Mutating a minibinder against a Eubacteriales HTH protein

The target is an HTH domain-containing protein from Eubacteriales, possibly just one domain of it.

Target sequence: MEEYKNGKIERVLGIYTKLLNGYIVNKAAEANEYGVNERSIQRDVDDIRNYLELEAVNSGCINNVIYDRLNKGYRLEKVQKRSLTDEEIVEICKILLKSQEIDSQEMSKMVEKLISSCVPKNNKKIILELINQK

Starting binder: SEADEKAEAKAEALKEKIDDLKEAKKSLKKAMKKSGVSDSLVEKMDEIFDQKIFLAKRNRKLVKESKGKGDDFVKILDALSEFHEAYEELQ

Folding the sequences together gives this model.
Amino acid sequence: MEEYKNGKIERVLGIYTKLLNGYIVNKAAEANEYGVNERSIQRDVDDIRNYLELEAVNSGCINNVIYDRLNKGYRLEKVQKRSLTDEEIVEICKILLKSQEIDSQEMSKMVEKLISSCVPKNNKKIILELINQK
Amino acid sequence: SEADEKAEAKAEALKEKIDDLKEAKKSLKKAMKKSGVSDSLVEKMDEIFDQKIFLAKRNRKLVKESKGKGDDFVKILDALSEFHEAYEELQ
């Protein structure tokens, strides 16, 4: 079996690209396409899962690679249930920013930490606009 | 090795991130309570930070376990991160 010496990263990125574009990734089909065994493709999917978990630490969303039994392949699940909704985050931020209990500079840093930890990157601009509206 | 040095650096960065998350959780919780945010919303925020701390700790463990194996684990994580940033800019 030709090995991943020249292609592991290329293969992982290729599979991730397919997942990002909404494709179903079939393990046997990918193994055939890349000239590797299915176990190698499974390890690539596991690497992508590890990355997505790490990305969840730094963002407000949790993406996951799930196995779609109907379509017999992996797909990216981009929407997961969250403990705080965008509306709840806006409510918290407005309460914090209106509070006079804490210095305004310190409060701005707290709001920034909350947004950076809890709001998906794509939503941050909209959330910041909503917080600043009356 | 070079791979081990990268893994050690990543593990240390994750330790710092864990400490930062713990501090942010404490300070946000205090500020939210002082400002009159409901207990329900405080609890939801607390759960989010606990989950992030758990994931950061789990990932740090995986990075540390990759040491000494000649494994490009951290290199693959970094490649995915760089790719994703580029992908998002094209969308």
């Amino acid at each position: 079996m030709e090995e991943y010496k020249n292609g592991k990263i290329e293969r992982v990125l290729g599979i991730y690209t397919k997942l990002l574009n909404g494709y179903i990734v079939n393990k046997a089909a990918e193994a055939n396409e890349y000239g590797v065994n299915e176990r190698s493709i499974q390890r690539d999917v596991d690497d992508i899962r590890n990355y997505l978990e790490l990305e969840a630490v730094n963002s407000g969303c949790i993406n996951n690679v799930i196995y779609d039994r109907l379509n017999k392949g992996y797909r990216l699940e981009k929407v997961q249930k969250r403990s705080l909704t965008d509306e709840e985050i806006v409510e918290i931020c407005k309460i914090l920013l209106k509070s006079q209990e804490i210095d305004s500079q310190e409060m701005s840093k707290m709001v920034e930490k909350l947004i950076s930890s809890c709001v998906p990157k794509n939503n941050k601009k909209i959330i910041l606009e909503l917080i600043n509206q009356k | 090795s070079e791979a081990d040095e990268k893994a050690e650096a990543k593990a240390e960065a994750l330790k710092e991130k864990i400490d930062d998350l713990k501090e942010a959780k404490k300070s946000l919780k205090k500020a939210m309570k002082k400002s009159g945010v409901s207990d329900s919303l405080v609890e939801k925020m607390d759960e989010i930070f606990d989950q992030k701390i758990f994931l950061a700790k789990r990932n740090r463990k995986l990075v540390k376990e990759s040491k000494g194996k000649g494994d490009d684990f951290v290199k693959i994580l970094d490649a995915l991160s760089e790719f994703h940033e580029a992908y998002e800019e094209l969308q």

All structures here are computed, so read every effect on binding as a prediction, not a measurement.

Step 1. R58→W replaces an arginine on the binder's second helix that forms a salt bridge with target E53. The bottom line is much poorer predicted binding. Tryptophan finds no lasting partner, and binder K52 loses its hydrogen bond to the backbone of target A56. An aromatic ring probably cannot make up for the missing charge pair.

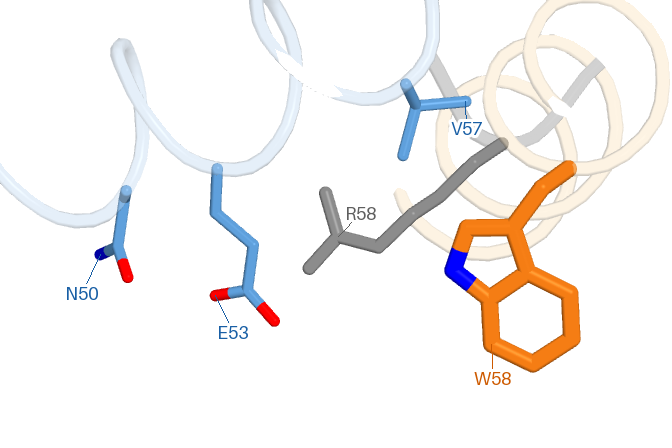
R58→W near target N50, E53 and V57, with the old side chain gray, the new one orange and target residues blue. Dashes in these pictures mark polar contacts in a single prediction; some don't hold up in repeat predictions, and the text doesn't count them.

Step 2. L14→A + L41→E alters a first-helix leucine touching target L54 and a second-helix leucine lying against target E88 and I92. Versus the baseline, the pair is predicted to bind far worse. The binder shifts, A14 loses touch with the target, and E41 hydrogen-bonds to target S108 instead. Shortening one hydrophobic contact and putting a charge beside an acidic residue could both contribute.

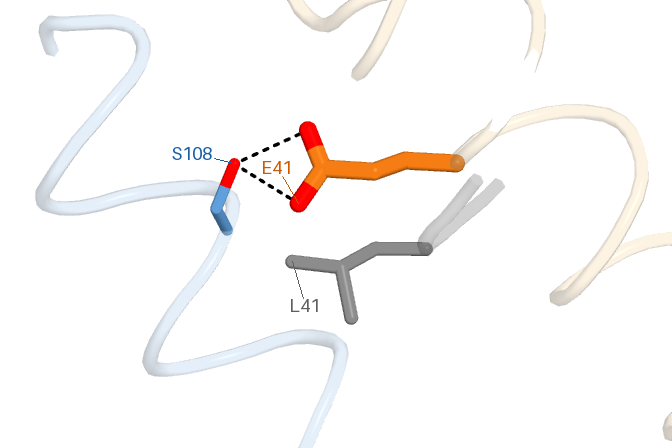
L41→E with target S108, the old binder superimposed on the new pose.

Step 3. L41→I + E88→K changes that same leucine beside target E88 and I92, plus a third-helix glutamate with no stable contact. With these mutations, the modeled interaction is undermined. I41 retains only target I92, and the new lysine sits near target K121. Charge repulsion is plausible, but so is a poorer fit for isoleucine.

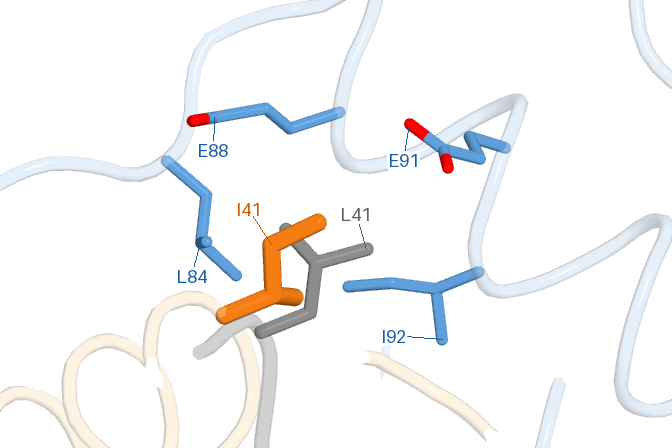
L41→I among target L84, E88, E91 and I92.

Step 4. A31→V + L80→N involves a first-helix alanine touching target M110 and a third-helix leucine nestled among target V12, L13, Y16, I48 and Y51. On balance, predicted binding is about the same. The pose shifts and N80 loses those contacts, while V31 extends to target I102 and M107 as well as M110. The gain may offset the loss, though neither mutation is tried alone.

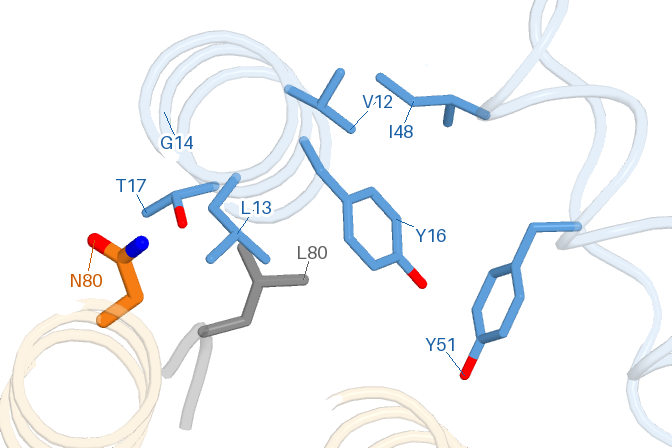
L80→N with target V12, L13, Y16, I48 and Y51.

Step 5. Y87→F removes the hydroxyl from a third-helix tyrosine that rests on target L20 and hydrogen-bonds to target N21. Against the baseline, it is expected to bind about equally well. The ring stays on L20, suggesting that the lost hydrogen bond adds little.

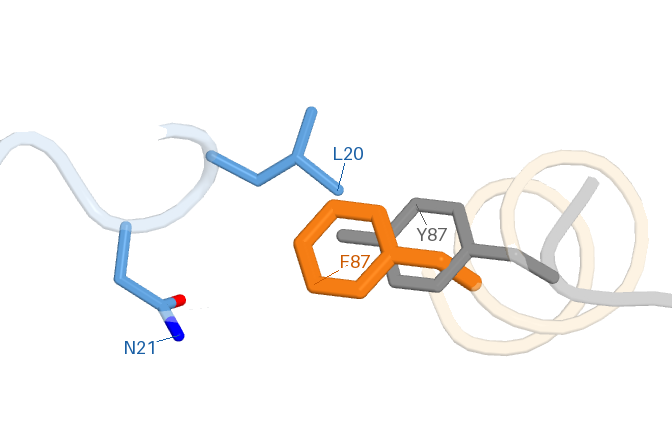
Y87→F beside target L20 and N21.

Step 6. E88→Q neutralizes the binder glutamate from step 3, which has no regular partner. The mutation leaves the computed interaction essentially undisturbed. Glutamine makes no lasting contact either, so the negative charge seems dispensable, although a positive one near target K121 may still be costly.

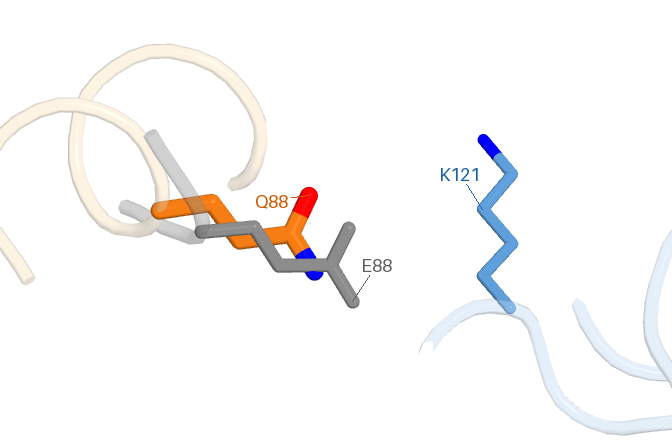
E88→Q near target K121.

Step 7. L62→K + F83→M replaces a second-helix leucine that only grazes target N50 and a third-helix phenylalanine set against target L13 and Y16. The upshot is improved predicted binding, and this becomes the baseline. K62 hydrogen-bonds to target N50 and forms a salt bridge with target E53, while M83 preserves the phenylalanine's contacts. Lysine looks better suited to this polar patch, but methionine may share the credit.

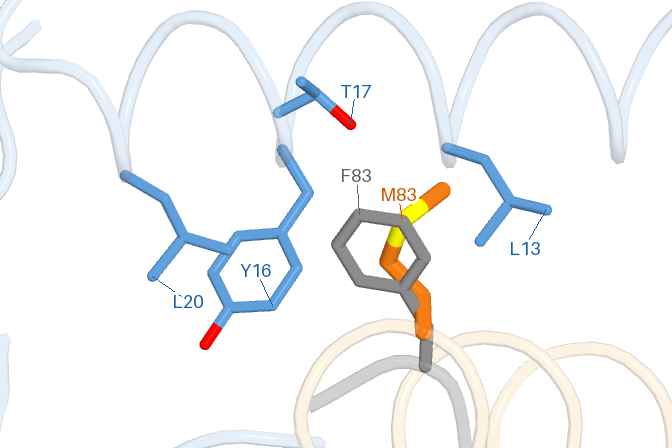
F83→M with target L13, Y16, T17 and L20.

Step 8. F73→H + I76→L changes third-helix residues touching target N50 and target K8 and D47, respectively. Compared with the baseline, the variant is predicted to bind worse. H73 disengages, L76 trades target K8 for I9 and V12, and binder L77 also leaves N50. Lost packing around that asparagine may be responsible, though either mutation could matter.

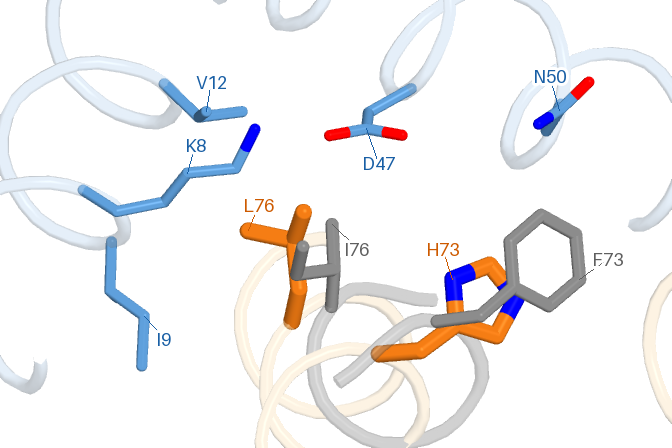
F73→H + I76→L with target K8, I9, V12, D47 and N50.

Step 9. E47→D shortens a second-helix glutamate hydrogen-bonded to target S83. The modeled interaction is much as before. Aspartate apparently falls short of the serine, which suggests that this bond contributes little.

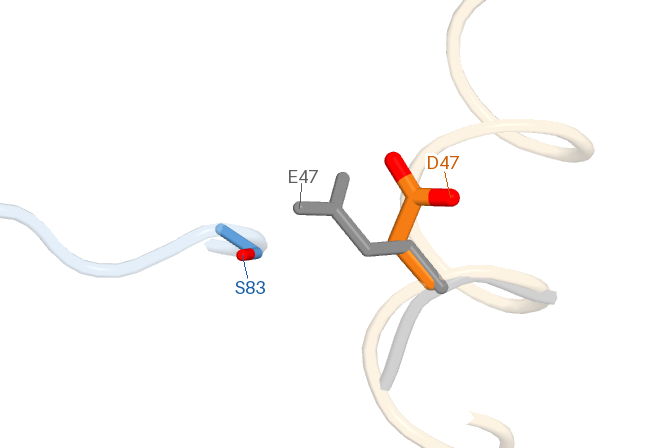
E47→D near target S83.

Step 10. A56→G removes a second-helix methyl group that presses against target V57. The result is better predicted binding, and the mutation joins the baseline. Glycine hardly meets V57, but binder L21 now reaches it, and binder L14 and A24 engage target L54 and K113. Glycine usually destabilizes a helix, yet here the freed space may let the first helix settle closer, at the cost of contacts with target S83.

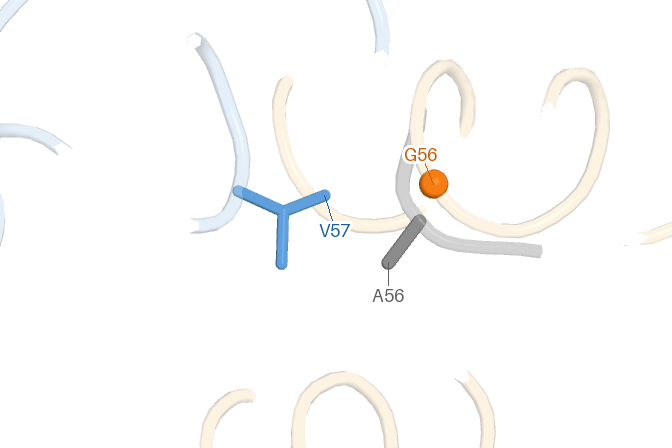
A56→G beside target V57.

Step 11. V37→F enlarges a valine in the loop after the first helix, where it touches target I92 and I95. Relative to the baseline, it is expected to bind far worse. The ring adds target L96, but binder K34 leaves target E101 and binder S35 loses its hydrogen bond to target S99. The extra bulk likely pushes these neighbors away.

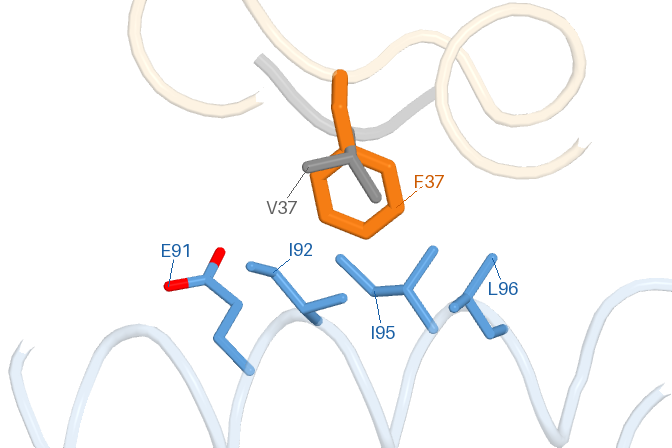
V37→F with target E91, I92, I95 and L96.

Step 12. L14→F + K34→M changes first-helix residues lying against target L54 and V57 and against target E101, respectively. Together they severely weaken the computed interaction. F14 keeps only L54, binder L21 also loses V57, and M34 adds target I102. The ring may fit poorly, or the lysine's charge near E101 may be missed.

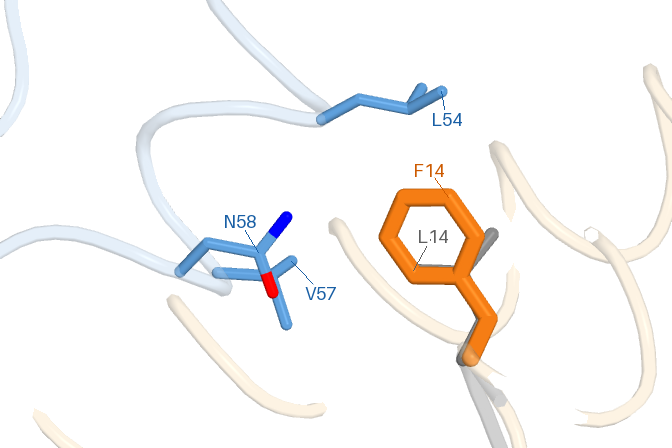
L14→F with target L54, V57 and N58.

Step 13. K17→E reverses the charge of a first-helix lysine running along target V57 and N58. The verdict is much poorer predicted binding. Glutamate holds neither contact, and the salt bridge between binder E47 and target R82 also disappears. Lysine had no salt bridge here, so its long aliphatic stem may be what matters.

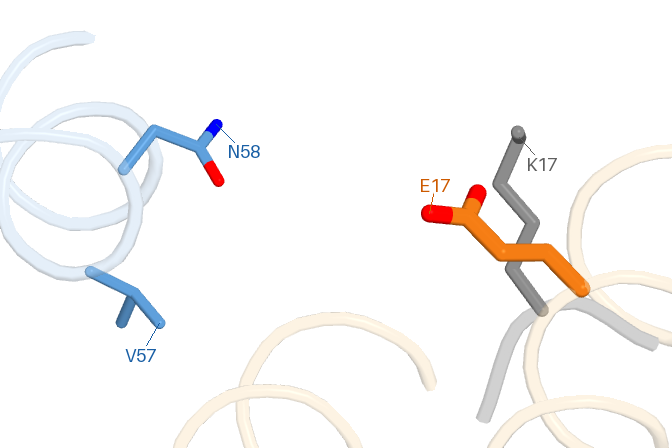
K17→E near target V57 and N58.

Step 14. S35→N + I48→F changes a first-helix serine hydrogen-bonded to target S99 and a second-helix isoleucine touching target S83, L84 and C118. Next to the baseline, the pair is predicted to bind about as well. N35 keeps the hydrogen bond, while F48 exchanges L84 for target C61 and I62. Both sites seem to accommodate a larger residue of similar character.

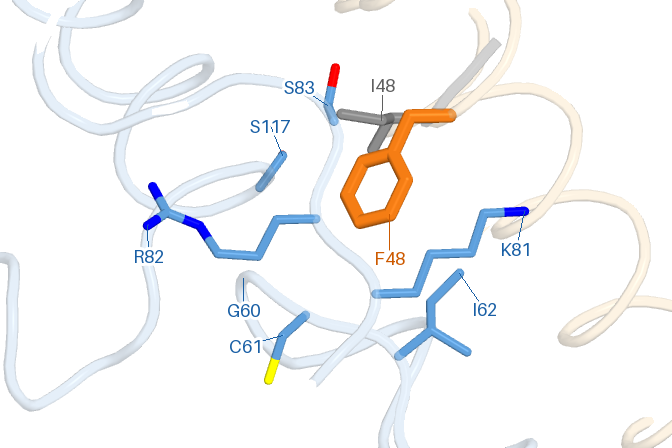
I48→F with target C61, I62, R82, S83 and S117.

Step 15. Y87→F returns on the current baseline, where the tyrosine touches target L20 and hydrogen-bonds to its backbone and to target N21. The modeled interaction is essentially unaffected. Phenylalanine gives up the hydrogen bonds but stays against L20, again suggesting that the hydroxyl is optional.

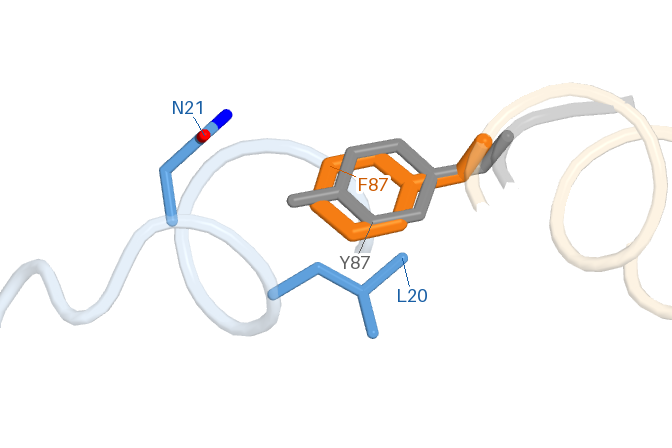
Y87→F with target L20 and N21.

Step 16. N59→Q + I76→V lengthens a second-helix asparagine that touches target L54 and hydrogen-bonds to target E53 and the N50 backbone, and trims the isoleucine beside target K8 and D47. The net effect is poorer predicted binding. Q59 keeps the same partners, though not the backbone bond, and V76 loses K8. That loss echoes step 8, but neither step isolates position 76.

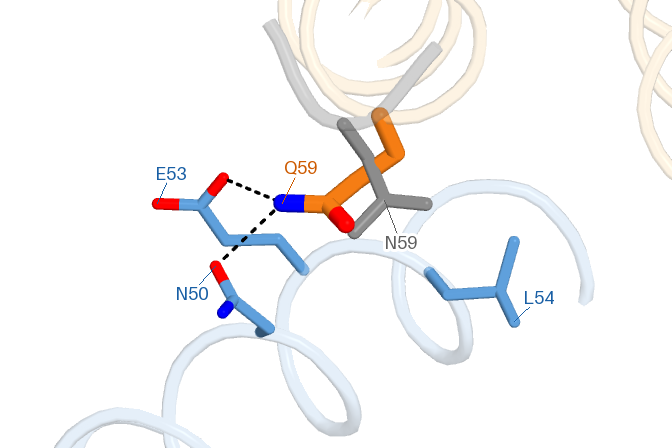
N59→Q with target N50, E53 and L54.

Step 17. L77→F enlarges a third-helix leucine set against target N50 and Y51. Versus the baseline, it is expected to bind much worse. The ring also reaches target L54, but binder N59 loses its hydrogen bond to target E53, and binder R58 no longer lies against that glutamate. Crowding probably disturbs this polar network.

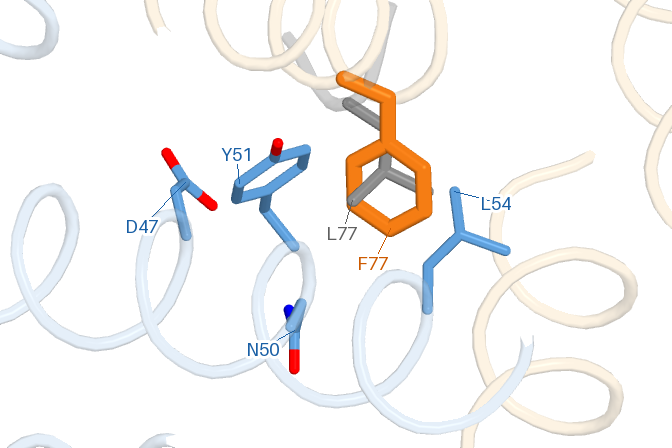
L77→F with target D47, N50, Y51 and L54.

Step 18. E43→D + K52→L changes two second-helix residues: a glutamate salt-bridged to target R82, and a lysine that touches target I62 and hydrogen-bonds to the backbone of target A56, S59 and S117. With both mutations, the computed interaction is badly undermined. The binder shifts and neither replacement holds a contact. Leucine cannot donate side-chain hydrogen bonds to those carbonyls, a likely cause, though the lost salt bridge may contribute.

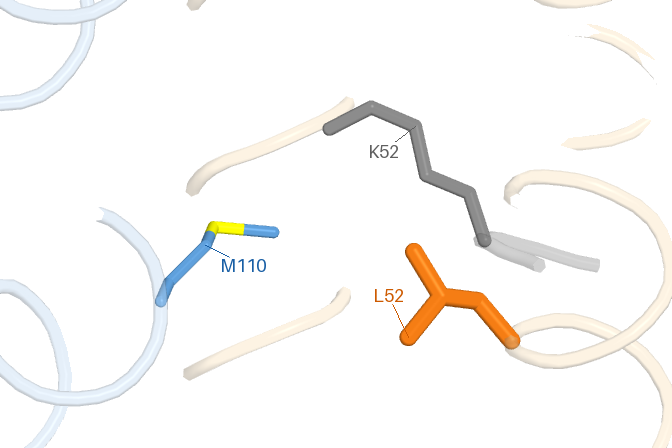
K52→L with target M110, the old binder superimposed on the new pose.

The best design carries L62→K + F83→M + A56→G. It is predicted to bind far better than the starting binder, and its interface is modeled with confidence.

Final binder: SEADEKAEAKAEALKEKIDDLKEAKKSLKKAMKKSGVSDSLVEKMDEIFDQKIFLGKRNRKKVKESKGKGDDFVKILDALSEMHEAYEELQ

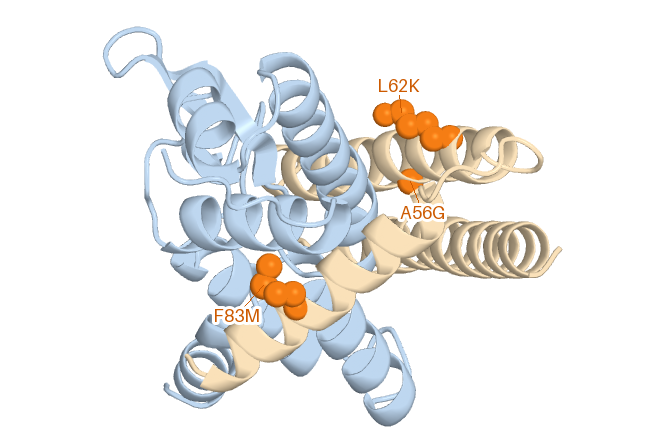
The final complex, with the target pale blue, the binder pale orange and side chains that differ from the start as orange spheres.

For this target, the predictions favor long, positively charged binder residues: R58 and K62 at target E53, K17 along target V57 and N58, and K52 reaching the target backbone. Small polar N59 fits beside target N50 and E53. Position 56 does better as glycine than alanine, apparently making room around target V57.

The favored hydrophobic contacts are mostly aliphatic: binder L14 and L21 at target V57, V37 and L41 at target I92, L77 at target Y51, and M83 at target L13 and Y16. Binder F73 and I76 are worth keeping too. Binder positions 35, 47, 48, 87 and 88 tolerate the conservative changes tried, and even the well-surrounded L80 can be replaced when A31→V accompanies it.

The models argue against phenylalanine at binder positions 37 and 77, tryptophan at 58 and glutamate at 17. On evidence from paired mutations only, they also discourage changing L14, L41 or K52, or placing a positive charge near target K121.